# Varying a nanobody against a DUF4440 protein

The surface this nanobody covers is a patchwork of loops, strands and a stretch of helix, mixing aromatic and aliphatic side chains with polar groups and exposed backbone. It belongs to the target, a DUF4440 domain-containing protein from Enterobacterales.

Target sequence: MNLPLQLEDTLFTAMKNSDVAALTALIADDLLFINHAGQRVTKAQDIGLHSSGAITIQAIERESFESRQDEHCIIIDTCVVITGTYAGEPLNGRFHHFRTWVKRHGDWQVLGLKTTLL

Starting nanobody: EVQLLESGGGEVQPGGSLRLSCAASGFTISPSWTSWYRQAPGKQREWVSTIKPDGSTNYAESVKGRFTISRDNAKNTLYLQMSSLRAEDTAVYYCAKFEVSYIGGRALPSGLWYWGQGTLVTVKP

Modelled complex:
Amino acid sequence: MNLPLQLEDTLFTAMKNSDVAALTALIADDLLFINHAGQRVTKAQDIGLHSSGAITIQAIERESFESRQDEHCIIIDTCVVITGTYAGEPLNGRFHHFRTWVKRHGDWQVLGLKTTLL
Amino acid sequence: EVQLLESGGGEVQPGGSLRLSCAASGFTISPSWTSWYRQAPGKQREWVSTIKPDGSTNYAESVKGRFTISRDNAKNTLYLQMSSLRAEDTAVYYCAKFEVSYIGGRALPSGLWYWGQGTLVTVKP
């Protein structure tokens, strides 16, 4: 099985379902996330977008996927098409996600993320 | 410090009306994106209505024609006028302020949200 793809699919499923417990487990407490506007976003803020319903995600369609894997680090370079809503307004777009997963105490968690609007 | 304080909740009969208020401090409502959300017991929080800086408004289909979002700039207060209330409108109602970033003319979420503590609306069966 392809571990990088499995991790990404697990994350996307959690996002589409607004699954706070899964997101809390999958995201490192020390997350470094820089969004498409160049702003720093904490784990609590990122999860808060999902738990609050501020963002709803109906679909995430993967257009491309590349990964690099080491024993404790997985780097993901992926482009996705997202269909959803933000504050009641349609949020449909193509995004580049550059994500770093790290293995800590037997668990893989997202530590780094940069998102870019394409 | 951004603070939002909801009030105006209570019990009401089906078909009744309530007006919710959200007093804002630490920011100005009129140039902000502000919204009402609600959360029924055991359900996900759901969007109800948004008012944008230009004064334009939008509503969830389930409340269109029954709810009206508005603001009072002098009081720095957001309102939700609810009428023709139904049992399914029973929920804790939250007001929210969003940070929005503009890239290429598109308004996109920044990941920064501020919530009030909520006010309970109960529509009796």

All structures and binding changes here are computational predictions, not observations. Residues are numbered sequentially along each chain, without an antibody scheme. Each round makes substitutions in the baseline, the best design so far, and is judged against it.

1. What does Pro109Tyr do to a CDR3 proline that rests on target Tyr86 and Leu91 and hydrogen-bonds through its backbone to His36? The substitution is predicted to diminish binding, so the start remains the baseline. The variant cannot be placed reliably on the target, which leaves the cause open.

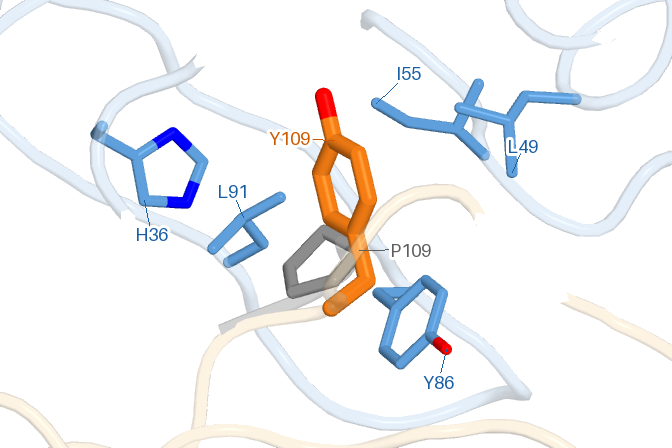
Pro109Tyr, with the old side chain in gray, the new one in orange, and target residues including His36, Tyr86 and Leu91 in blue. Throughout, dashed lines are the polar contacts of just the one model drawn; the text follows the consensus of the predictions, so the two can differ.

2. How does Lys52Asp fare in CDR2, where the lysine forms a salt bridge with target Glu89? It is predicted to destabilize the complex greatly, and lysine stays. No dependable binding geometry emerges, but trading an attraction for two neighboring negative charges is a plausible cause.

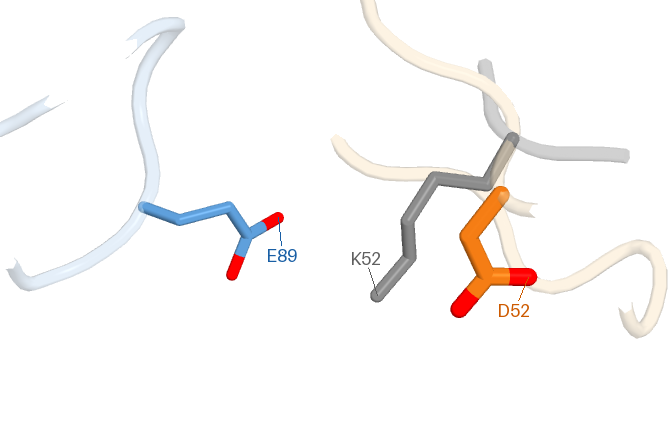
Lys52Asp, shown with target Glu89.

3. What if Lys52Tyr replaces the same partner of target Glu89 with a neutral aromatic residue? This variant is also expected to be a much weaker binder and is set aside. Its placement is again uncertain. Since tyrosine adds no negative charge, loss of the salt bridge is the simplest explanation covering both substitutions.

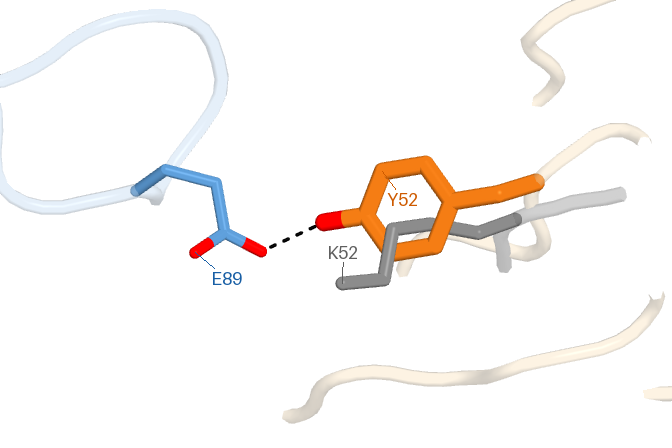
Lys52Tyr, shown with target Glu89.

4. What follows when Pro109Asp puts an acid in place of the proline contacting target His36, Tyr86 and Leu91? The change is predicted to be tolerated, with no clear gain, so the baseline keeps proline. The aspartate lies against target Phe95, and its backbone hydrogen-bonds to Tyr86. The whole nanobody shifts, moving its Trp33 from target Glu89 to Gly53 and Ala54, so new contacts may offset those lost.

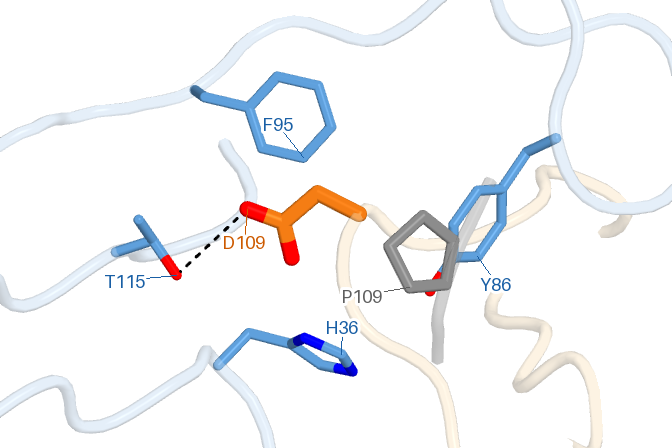
Pro109Asp with target His36, Tyr86 and Phe95, the old binder superimposed on the new pose.

5. What comes of Asn58Lys, at a CDR2 asparagine that hydrogen-bonds to target Glu89? It is predicted to stabilize the complex and enters the baseline. Lys58 forms a salt bridge with Glu89 and a hydrogen bond to the backbone of target Gly88. Extra positive charge beside that acid probably outweighs the packing lost between binder Arg45 and target Ser52, and between binder Leu108 and target His36.

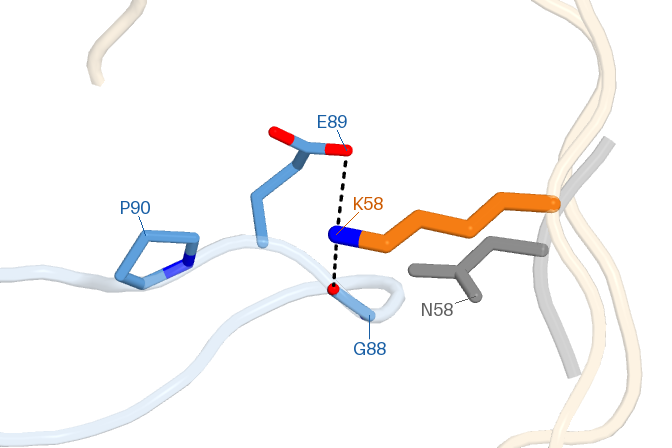
Asn58Lys beside target Gly88, Glu89 and Pro90.

6. How does CDR3 respond to Val100Ile/Ser101Pro/Ser110Thr? Beforehand, Val100 grazes target Tyr86, Ser101 grazes target Ala37, and the Ser110 backbone hydrogen-bonds to target Asn35. The combination is predicted to be damaging and is dropped. Ile100 does settle against target Tyr86 and Ala87, and Thr110 hydrogen-bonds to target Asn35 and Tyr86, while Pro101 only brushes target His36. However, binder Phe98 leaves Tyr86 and binder Pro109 loses its backbone bond to His36. Those losses may outweigh the gains, though no single substitution can be blamed.

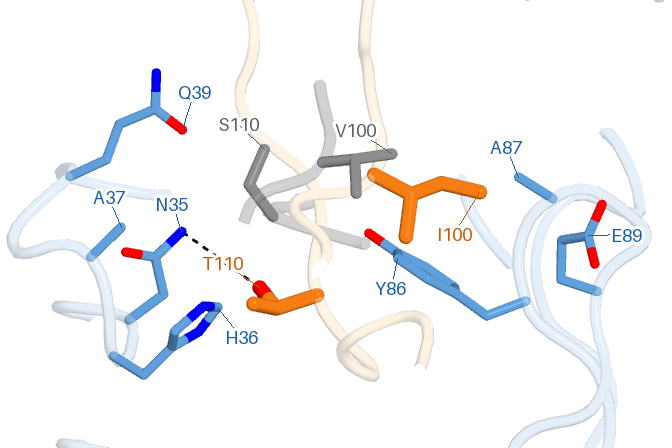
Ser110Thr and Val100Ile, with target residues including Asn35, His36, Tyr86 and Ala87.

7. What is the effect of Leu108Tyr, where the CDR3 leucine sits against target Leu117? It is predicted to boost binding and is carried forward. Tyr108 keeps that contact, reaches target Phe95 and hydrogen-bonds to the backbone of target Asn92. Elsewhere, binder Trp113 gains packing on target Tyr86, while binder Ser110 loses its bond to target Asn35. A broad ring with a polar tip seems to suit this hydrophobic patch edged by backbone.

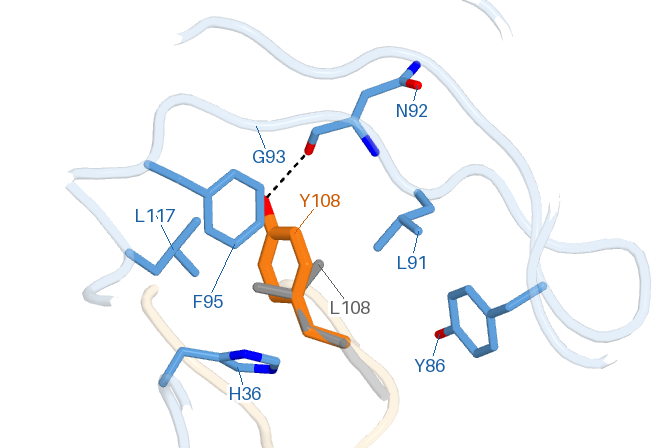
Leu108Tyr among target residues including Asn92, Phe95 and Leu117.

8. What happens with Ala107Ile/Ser110Asn/Gly111Glu in CDR3? In the baseline, the Ala107 backbone hydrogen-bonds to target Tyr86, while Ser110 and the Gly111 backbone bond to target Gln39. The set is predicted to be highly advantageous, and all three join the baseline. Glu111 lies across target Phe33, Asn35, Val41 and Leu49 and hydrogen-bonds to Asn35. Asn110 bonds to target His36, whereas Ile107 makes only glancing contact. Binder Tyr108 trades its hydrogen bond for packing on target His36 and Leu91, and binder Arg106 bonds to the backbone of target Leu118. Filling the space beside the former glycine may help, but this round cannot apportion credit.

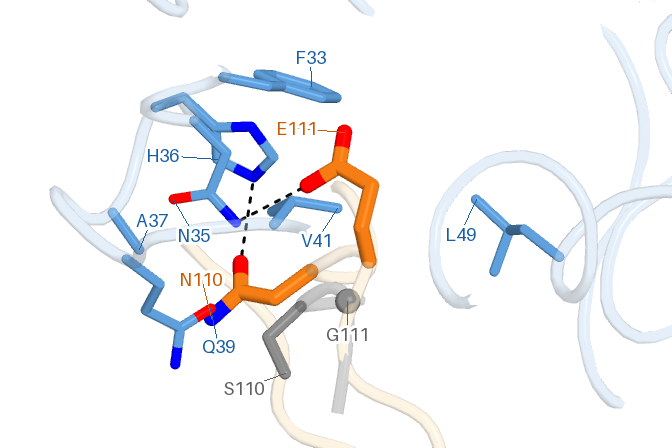
Gly111Glu and Ser110Asn, with target residues including Phe33, Asn35, His36, Val41 and Leu49.

9. What does the reversal Tyr108Leu do, now that the tyrosine touches target His36, Leu91, Asn92, Gly93, Phe95 and Leu117? A far weaker binder is expected, so tyrosine is retained. Leucine holds on to Leu117 alone, and the nanobody adopts a different pose. The ring probably anchors the loop across a patch too wide for leucine.

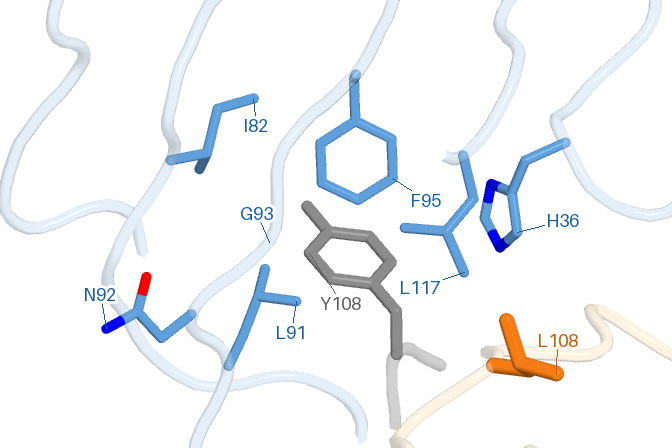
Tyr108Leu, with target residues including His36, Leu91, Phe95 and Leu117.

10. How does Glu111Gly play out, removing the side chain that meets target Phe33, Asn35, Val41 and Leu49? It is predicted to diminish binding sharply, and the baseline stands. Glycine only skims target Asn35 and Gln39. Binder Tyr108 and Asn110 also lose their contacts with target His36, as does binder Leu112 with target Gln45. This isolates Glu111 as an important part of round 8. Its methylene groups likely cover hydrophobic surface while its carboxylate accepts a hydrogen bond, steadying the neighboring residues.

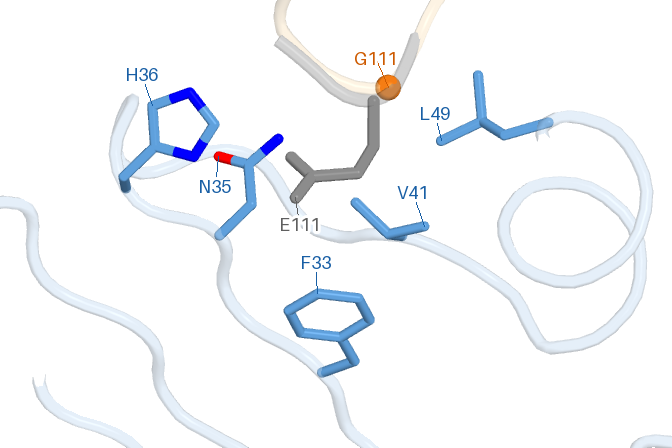
Glu111Gly beside target Phe33, Asn35, His36, Val41 and Leu49.

11. What about Tyr108Gly, at the ring that spans the target from His36 to Phe95 and Leu117? The substitution is predicted to be severely damaging and is not kept. Glycine scarcely reaches target Leu91, Phe95 and Leu117, and the nanobody shifts, its Tyr37 letting go of target Ala54. As with leucine, the likely problem is too little side chain to cover the patch.

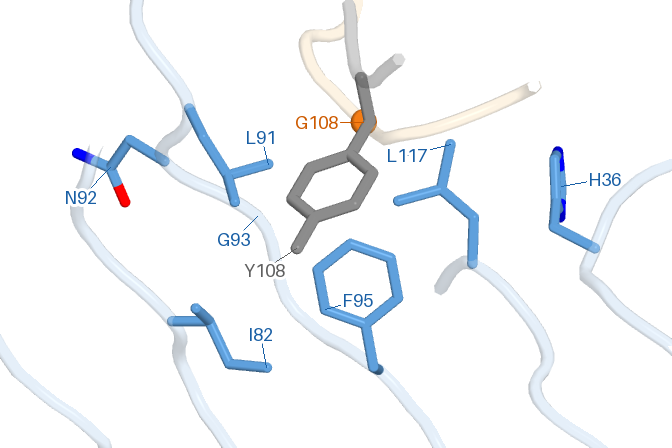
Tyr108Gly, with target residues including His36, Leu91, Phe95 and Leu117.

12. Where does Pro109Ser lead, with the proline still resting on target Tyr86 and Leu91? It is predicted to destabilize the complex markedly, so proline remains. The nanobody sits differently, with serine just brushing target His36 and Ala37. Proline's packing and rigidity may support this version of the loop. Aspartate was tolerated in the starting design, however, so the requirement may depend on the replacement and on the surrounding sequence.

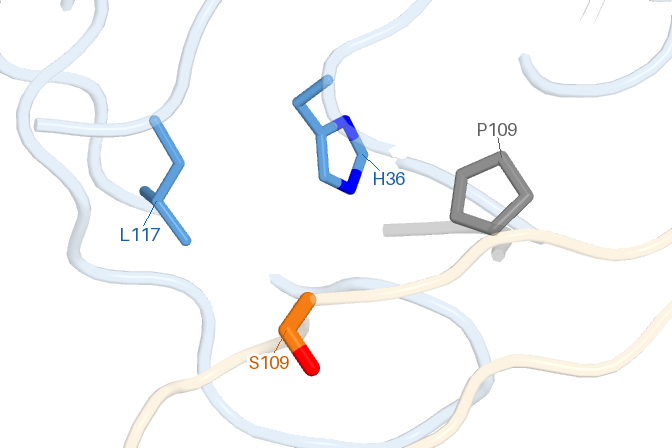
Pro109Ser with target His36 and Leu117, the old binder superimposed on the new pose.

13. What results from Ile103Val, which shortens a CDR3 side chain lying against target Leu117? Predicted binding is essentially unchanged, and the baseline keeps isoleucine. Valine makes the same contact, suggesting that the extra carbon matters little. Elsewhere, binder Lys58 gains packing on target Glu89, while binder Arg106 loses its bond to target Leu118.

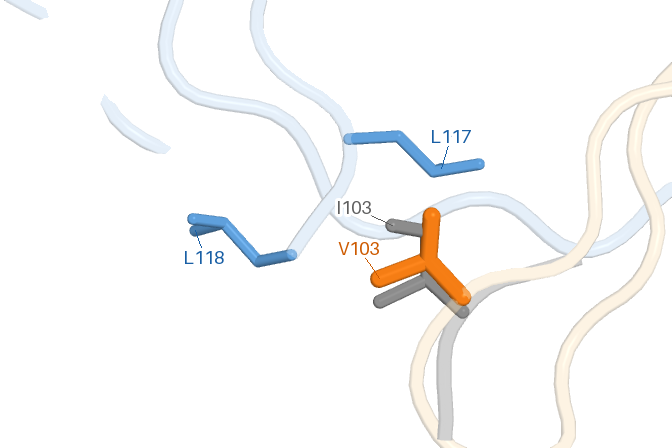
Ile103Val next to target Leu117 and Leu118.

14. How does Arg106Tyr fare, at a CDR3 arginine that hydrogen-bonds to the backbone of target Leu118? The variant is expected to be a weaker binder, so arginine stays. Tyrosine leans on target Asn92 and Gly93 instead, and binder Tyr108 loses its packing on Asn92. At target Ala54, the hydrogen bond from binder Tyr37 and the packing from binder Trp115 also disappear. The new ring apparently does not repay these losses.

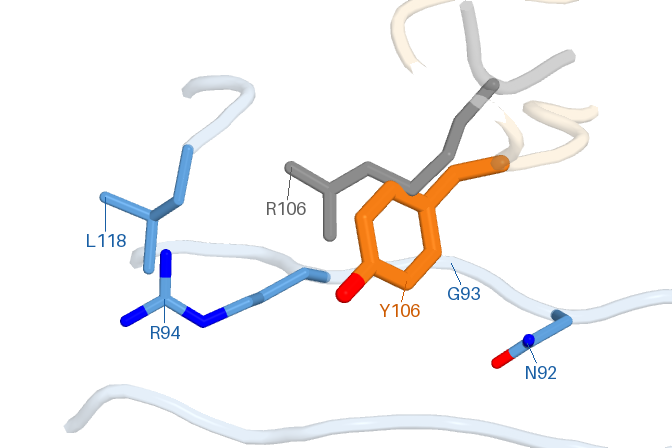
Arg106Tyr with target Asn92, Gly93, Arg94 and Leu118.

15. What does Ser101Lys do at a CDR3 serine in only light contact with target His36 and Ala37? It is predicted to diminish binding greatly and is discarded. Lysine finds no lasting partner, and the nanobody shifts, with its Trp33 leaving target Glu89 and its Tyr37 leaving target Ala54. A long, charged side chain may disturb the loop's shape, though the direct contacts do not establish why.

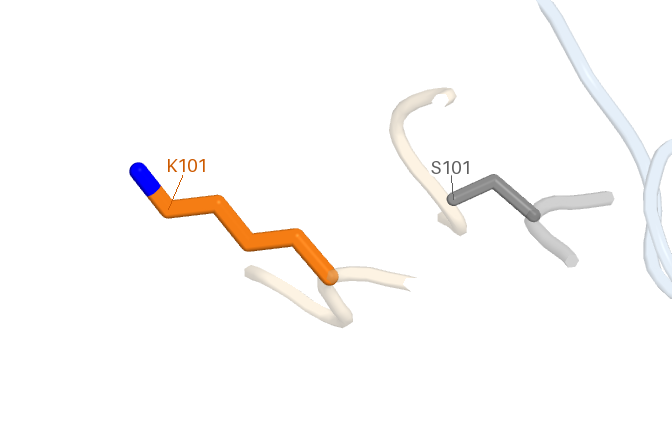
Ser101Lys, with the old binder superimposed on the new pose and no target residue near enough to draw.

The best design overall is the baseline from round 8. It carries Asn58Lys/Ala107Ile/Leu108Tyr/Ser110Asn/Gly111Glu, has a confidently modelled interface, and is expected to be a much stronger binder than the start.

Final nanobody: EVQLLESGGGEVQPGGSLRLSCAASGFTISPSWTSWYRQAPGKQREWVSTIKPDGSTKYAESVKGRFTISRDNAKNTLYLQMSSLRAEDTAVYYCAKFEVSYIGGRIYPNELWYWGQGTLVTVKP

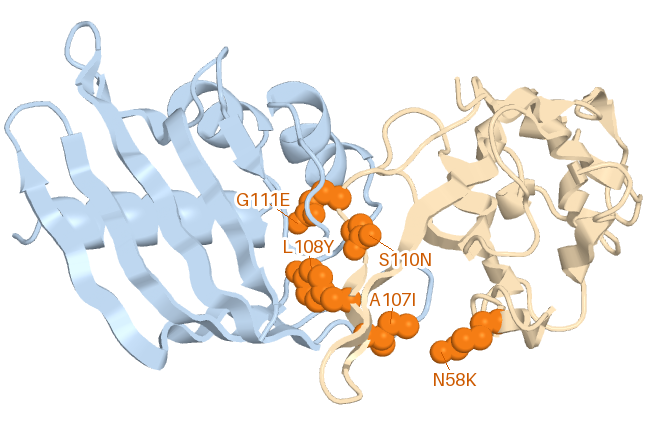
The final complex, with the target in pale blue, the binder in pale orange, and side chains that differ from the start as orange spheres.

The predictions favor a binder that meets target Glu89 with positive charge, supplied by lysines at positions 52 and 58. In CDR3, they favor a large aromatic residue at 108 to span the patch around target Leu91, Phe95 and Leu117. They also favor glutamate at 111, which covers target Phe33, Val41 and Leu49 while hydrogen-bonding to Asn35. Binder Trp33, Tyr37, Trp47, Phe98, Trp113 and Trp115 provide further aromatic packing around target Ala54 and the Tyr86 to Glu89 loop, although none of them is varied here.

Around this core, the predictions support keeping proline at 109, arginine at 106 and serine at 101, while 103 accepts isoleucine or valine. They argue against removing the positive charge at 52, shrinking 108 or 111, or putting lysine at 101, however little the serine there touches the target.